Client: The target is chloroplastic 50S ribosomal protein L9 from Rhodogorgonaceae: MKKTFQIIVKQEDTPLGKIGEIKTVKLGYASNYLIPNGIAEIASEGKIAHYNMLQEKRLEQTKYIYNKALNLQKYLEIISKISIRKKVGKHQQIFGRLTEKEIAEKLIEITGKQLQKKQIVIPEIKKLGLYRITIKLTEQIDTTLILNLLSNNF

The starting design is a 64-residue minibinder: SEEEMKIIIAGILLTARILGLLDELIDYADKNPSKVNDRTAKRLKEIYFEVKAIKKMLIELEAQ

The two are predicted to dock like this:
Amino acid sequence: MKKTFQIIVKQEDTPLGKIGEIKTVKLGYASNYLIPNGIAEIASEGKIAHYNMLQEKRLEQTKYIYNKALNLQKYLEIISKISIRKKVGKHQQIFGRLTEKEIAEKLIEITGKQLQKKQIVIPEIKKLGLYRITIKLTEQIDTTLILNLLSNNF
Amino acid sequence: SEEEMKIIIAGILLTARILGLLDELIDYADKNPSKVNDRTAKRLKEIYFEVKAIKKMLIELEAQ
């Protein structure tokens, strides 16, 4: 069997992978091409251990983010409907439009959980009434709420 | 404890739903003064703020 060798990728835009990834390649490929051309370098035991530690941390962070999103999805599904009160002018129209920031702030108030305005997907909302809004929690998880836009009487 | 946390979370979700219902009732009362007198409308608003205060305390307990 041909001997294999572990290397660290040093250049982008290669079929080997991303910069900093550890790959196993044939020794001749590494010694005659990858290393001399600066595409890769030798992966020492210390560098391999460091890379593996970084990958474990990345996986833990991804799992943590995913679990938080699932918990928030459950909260929002049970709540199902939120109300926001705004000053209205003529014909039940608010001044301007309801913003993603306002909805995010309301959801933080209701749930105690962190949300950003970029996670909120809404149509243009200028009148009182009921609207379906979407909350992006991760790339794989979103949820839908009903927003009841009411007049401000306080 | 885990049981205490479940009760707190349920309380947060319940109070959030109650506040939504009170918002709708208060809106109805404000739009229909001939059907809901001022004393009743005032009491709805008082209940709203009491439930809101309870929810705030529950969120603070969850954060501990």

How does it sit on the target?

Consultant: It has no reliably predicted placement, so we cannot yet say what it touches. Every structure and outcome we discuss is computed from models of the interface, and none is measured.

Client: The first round is I12V, in the binder's first helix, with no trustworthy contacts for Ile12. What happens?

Consultant: The replacement is predicted to strengthen binding, making this the best design so far. The binder now has a defined placement, but Val12 only grazes target Tyr75 and Ile110, so its contacts don't explain the gain.

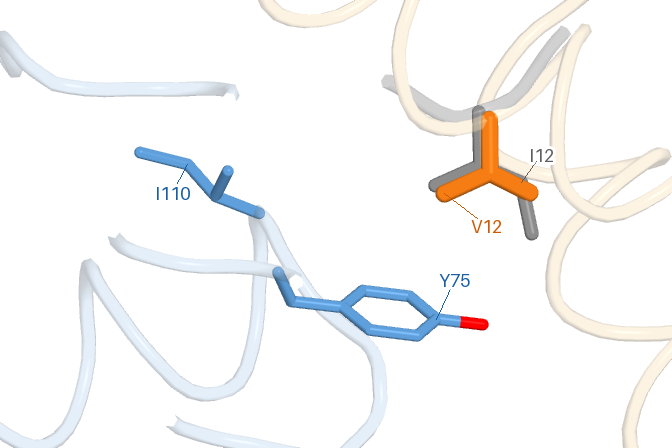
I12V beside target Tyr75 and Ile110, with the old side chain gray, the new one orange and target residues blue. Dashes in these pictures mark polar contacts in a single prediction; the text follows the consensus of the predictions, so the two can differ.

Client: On that background, what about K55V/I59Y in the second helix? Binder Lys55 hydrogen-bonds to the backbone of target Glu109, and Ile59 rests against target Gly112.

Consultant: Predicted affinity falls sharply, and the pair is dropped. The binder no longer settles into a reliable position. Valine's side chain cannot make that hydrogen bond, and tyrosine may crowd the target's loop, but the two effects can't be separated.

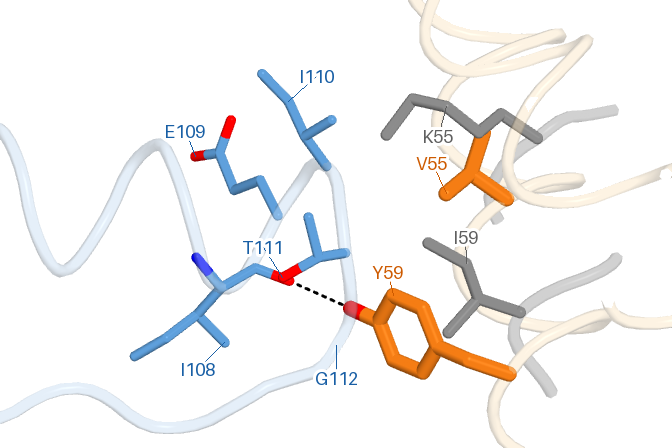
K55V/I59Y beside the target stretch from Ile108 to Gly112.

Client: And I59L alone, at that same contact with target Gly112?

Consultant: Predicted binding is essentially unchanged, so Ile59 stays. Leucine also lies against Gly112. Glycine leaves its backbone accessible, and either of these similarly sized hydrophobic side chains can apparently cover it.

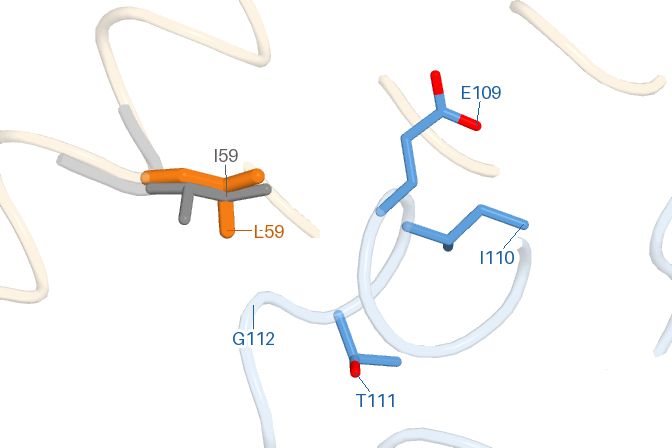
I59L with target Glu109, Ile110, Thr111 and Gly112.

Client: What if the isoleucine over target Gly112 becomes lysine, I59K?

Consultant: This is expected to be a much weaker binder and is set aside. Its placement becomes uncertain. A charged group is costly to shield from water, and nearby target Lys113 may also repel it.

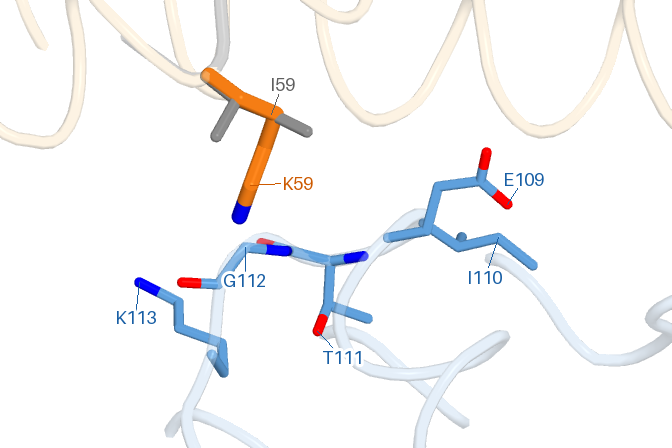
The I59K variant laid onto the earlier design's pose, beside target Glu109 through Lys113.

Client: How does K55W fare, replacing the lysine that bonds to target Glu109's backbone?

Consultant: It is predicted to weaken binding greatly, so it isn't kept. Again no dependable arrangement emerges. Tryptophan's large, rigid rings probably fit poorly where the flexible lysine reaches the backbone.

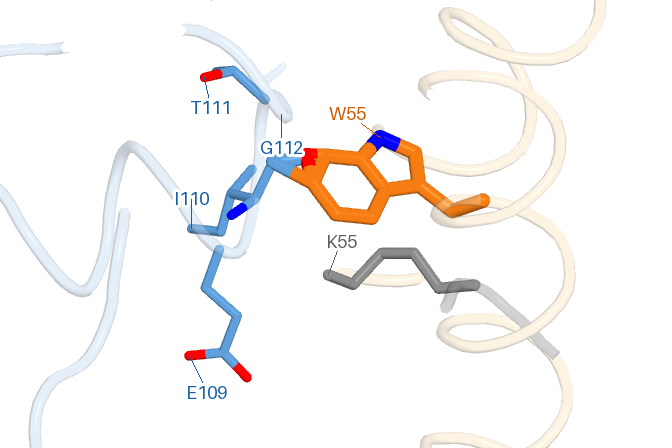
K55W near target Glu109, Ile110, Thr111 and Gly112.

Client: And K55H, at the same backbone contact?

Consultant: Predicted affinity rises substantially, and K55H joins I12V in the best design so far. His55 hydrogen-bonds to the backbone of target Ile110 and nestles against that residue. Binder Ile59 gains contact with target Thr111, and binder Glu62 with target Tyr75, although binder Arg17 loses its bond to target Ile78's backbone. A compact hydrogen-bond donor may let the second helix seat more closely.

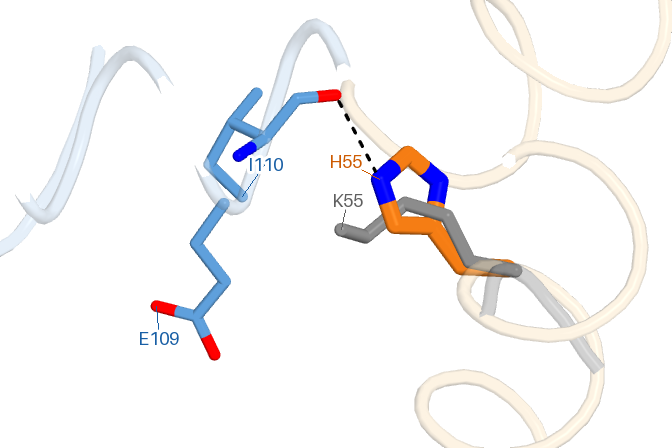
K55H next to target Glu109 and Ile110.

Client: The next round is G20A/D30R, in the first helix. Gly20 brushes target Ser83, while Asp30 touches and hydrogen-bonds to target Asn153.

Consultant: Together they are predicted to weaken binding, and neither is kept. Ala20 only skims target Lys81 and Ser83. Arg30 bonds to the backbone of target Ser151 and Asn152, but sits near target Arg85. That repulsion may outweigh the new contacts, including binder Arg17's with target Ile78 and Ile79, though neither replacement is isolated.

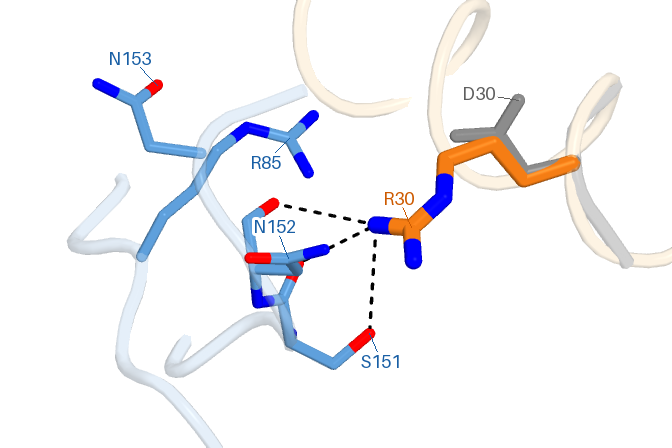
D30R among target Arg85, Ser151, Asn152 and Asn153.

Client: What about L21A/A53S? Neither binder Leu21 nor Ala53 consistently touches the target.

Consultant: Predicted affinity holds about level, and the original residues stay. Ala21 and Ser53 make no lasting target contact either, which probably explains the indifference.

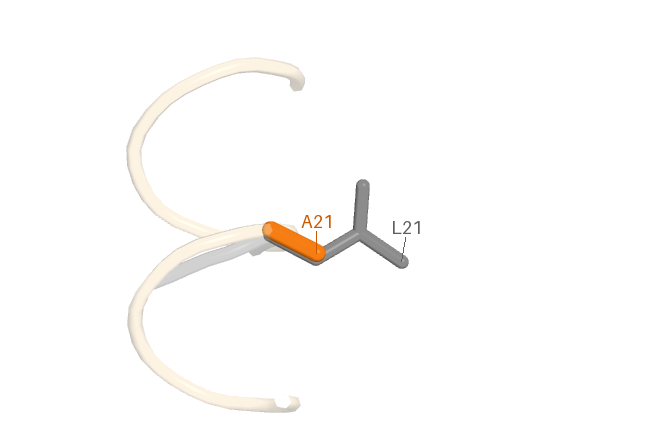
L21A, with no target residue close enough to be drawn.

Client: H55N replaces the histidine that leans on target Ile110 and bonds to its backbone. What follows?

Consultant: It is expected to bind about equally well, and His55 remains. Asn55 keeps the hydrogen bond without the packing. Binder Ala16, Arg17 and Glu24 gain contacts with target Ile110, Ile79 and Asn148, respectively. This suggests that a compact donor matters more than the ring, though those additions could be compensating.

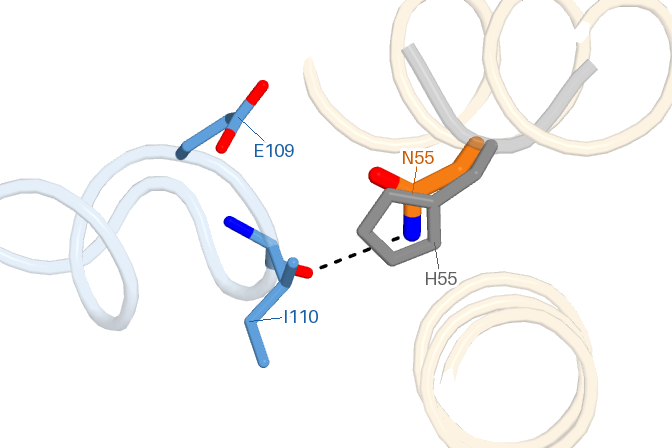
H55N alongside target Glu109 and Ile110.

Client: Then G20V/E60K? Binder Gly20 just grazes target Ser83, and Glu60 has no regular partner on the target.

Consultant: This is expected to be a stronger binder, and both replacements enter the best design so far. Val20 fits against target Lys81 and Ile82, while Lys60 makes no lasting contact. Binder Arg17 meets target Ile79, and binder Asp23 and Glu24 hydrogen-bond to target Ser83 and Asn148. Meanwhile, binder Ile26 and Asp30 let go of target Phe154 and Asn153. Valine plausibly fills space over the target's strand, but a contribution from E60K can't be excluded.

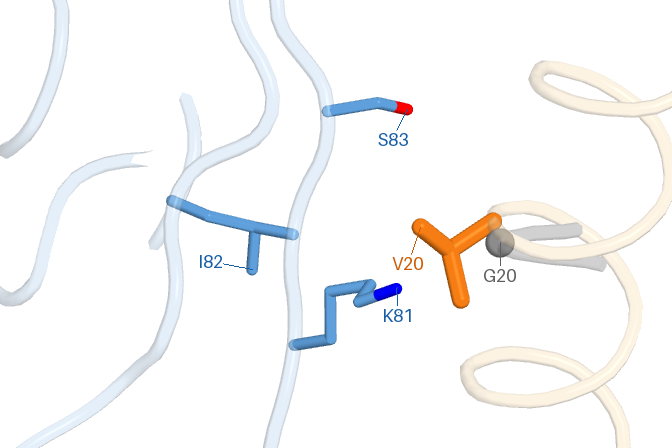
G20V against target Lys81, Ile82 and Ser83.

Client: V12I restores the starting residue where valine lightly touches target Tyr75 and Ile110. Does it matter?

Consultant: Predicted binding hardly moves, so Val12 is retained. Isoleucine makes the same glancing contacts, while binder Glu62 loses its packing against Tyr75. Valine's earlier advantage apparently depends on the rest of the design.

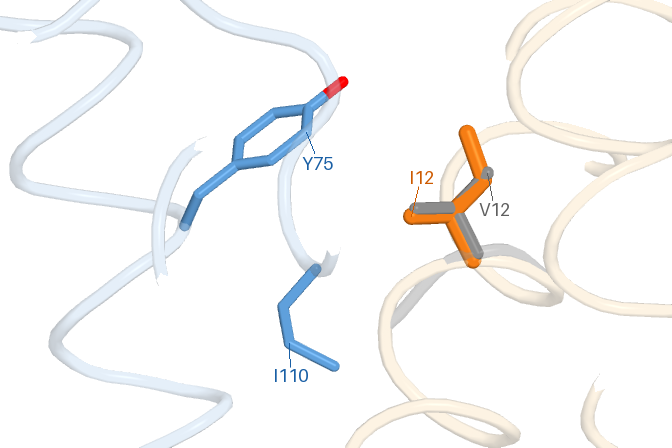
V12I near target Tyr75 and Ile110.

Client: What does D30E do, now that binder Asp30 has no persistent target contact?

Consultant: It leaves predicted affinity about where it is and isn't adopted. The longer Glu30 forms a salt bridge with target Arg85. If that pair is exposed, competition from water could leave little net benefit.

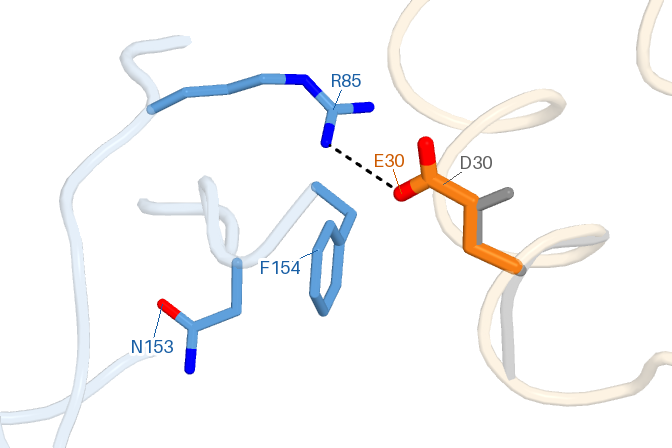
D30E with target Arg85, Asn153 and Phe154.

Client: And L13V/D30V? Binder Leu13 lies across target Tyr75, Ile78 and Ile79, while Asp30 is still unengaged.

Consultant: No clear change in binding is predicted, and the pair isn't carried forward. Val13 keeps Tyr75 and Ile78 but loses Ile79. Binder Val30 and Asp27 engage target Asn153, and binder Ile26 and Lys45 reach target Phe154. These gains might offset a loss at position 13, so we can't call L13V harmless alone.

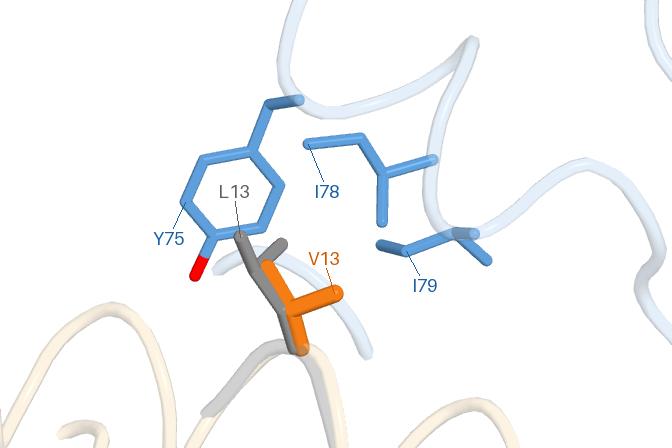
L13V facing target Tyr75, Ile78 and Ile79.

Client: In this round it's E24Q. Binder Glu24 lies along target Lys81, forms a salt bridge with it, and hydrogen-bonds to target Asn148.

Consultant: Predicted affinity falls steeply, so Glu24 stays. Gln24 scarcely reaches either partner, and new contacts from binder Ile26 and Lys45 to target Phe154 don't compensate. Glutamine is nearly the same size but neutral, which points to the negative charge as the important feature.

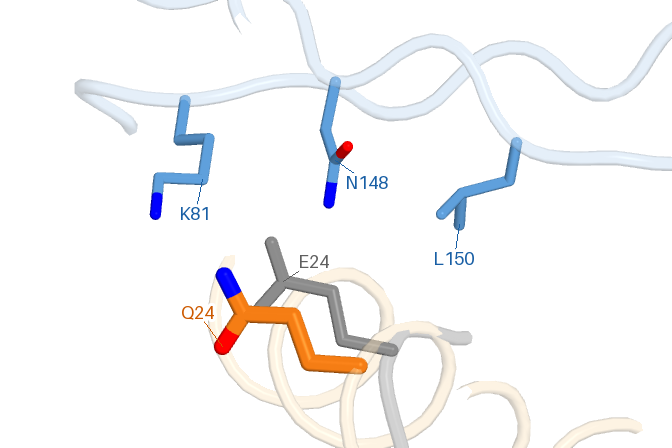
E24Q beside target Lys81, Asn148 and Leu150.

Client: What about E62W? Binder Glu62 touches and hydrogen-bonds to target Tyr75, and forms a salt bridge with target Lys113.

Consultant: The variant is expected to be a comparable binder, and Glu62 is kept. Trp62 lies against both target residues, while binder Asp30 regains target Asn153. The added contact seems to balance the lost polar bonds.

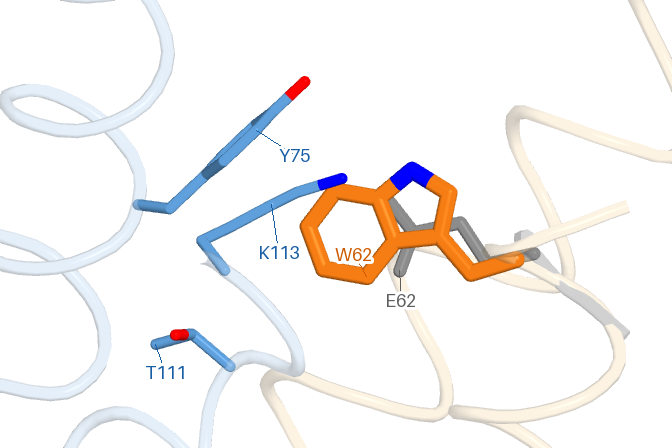
E62W among target Tyr75, Thr111 and Lys113.

Client: How about I9F, where binder Ile9 rests on target Tyr75?

Consultant: That replacement is predicted to weaken binding and is discarded. Phe9 touches target Lys74 as well as Tyr75, but binder Glu62 loses its salt bridge to target Lys113. The larger ring may disturb the fit around Tyr75, which both helices contact.

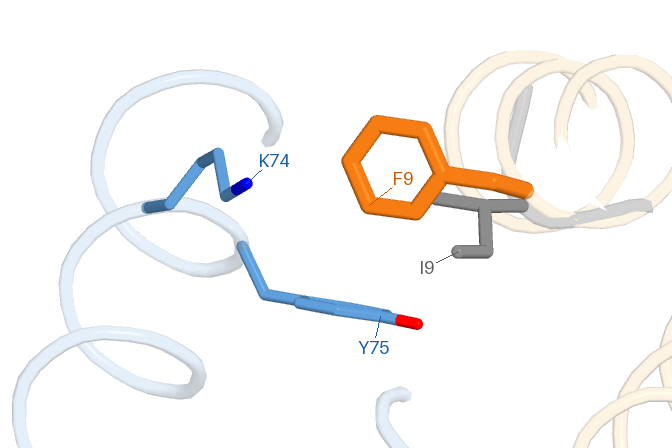
I9F next to target Lys74 and Tyr75.

Client: And L13F, replacing the leucine that spans target Tyr75, Ile78 and Ile79?

Consultant: Predicted affinity falls, and Leu13 remains. Phe13 keeps Tyr75 and Ile78 but misses Ile79. Binder Ile9 also loses Tyr75, and binder Arg17 loses both isoleucines, although binder Asp23 and Asp27 gain contacts with target Arg85 and Ser151. Valine misses Ile79 too, so the likelier problem is the ring's bulk pushing its neighbors off the target's helix.

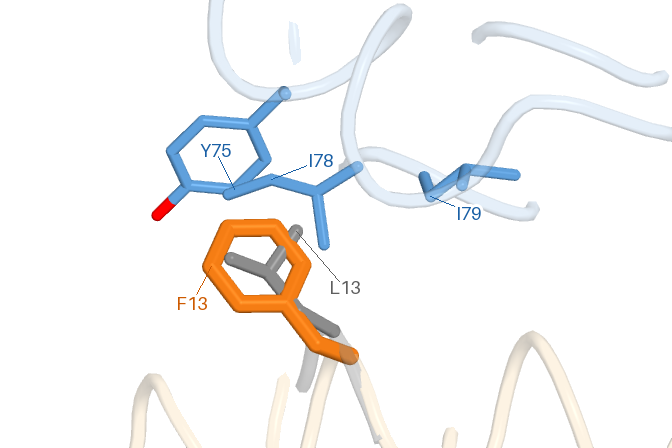
L13F facing target Tyr75, Ile78 and Ile79.

Client: Which design comes out best overall?

Consultant: The one carrying I12V/G20V/K55H/E60K, which has a confidently modelled interface and is expected to be a much stronger binder than the start. Its sequence is: SEEEMKIIIAGVLLTARILVLLDELIDYADKNPSKVNDRTAKRLKEIYFEVKAIHKMLIKLEAQ

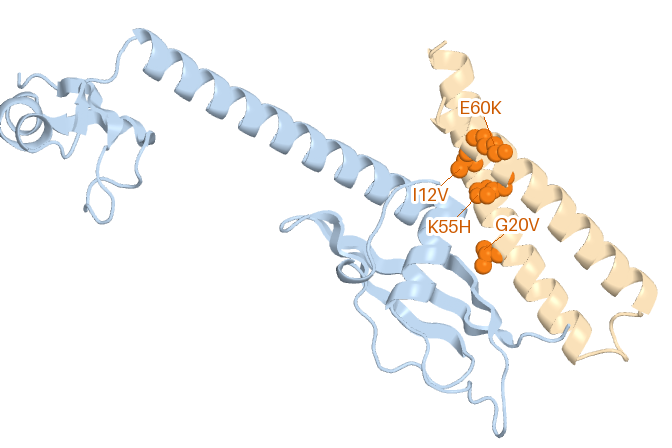
The whole final complex, with the target pale blue, the binder pale orange and the side chains of I12V/G20V/K55H/E60K as orange spheres.

Client: So what does this target want from a binder?

Consultant: The predictions favor a first helix that covers target Tyr75, Ile78 and Ile79 using Ile9, Leu13, Ala16 and Arg17, with aliphatic side chains preferred to phenylalanine at 9 and 13. Further along, binder Val20 meets the strand at target Lys81 and Ile82, and binder Asp27 touches target Leu150. Acidic side chains answer the target's positive charges: Glu24 pairs with target Lys81, Asp23 with Arg85, and Glu62 with Lys113. The evidence for needing that charge is strongest at 24, whereas 62 also accepts tryptophan.

On the second helix, binder Lys52 pairs with target Glu109. The predictions favor a compact donor, histidine or asparagine, at 55 for target Ile110's backbone, and isoleucine or leucine at 59 over target Gly112. They argue against neutralizing Glu24, against tryptophan at 55 or lysine at 59, and, less certainly, against a positive charge at 30 beside target Arg85.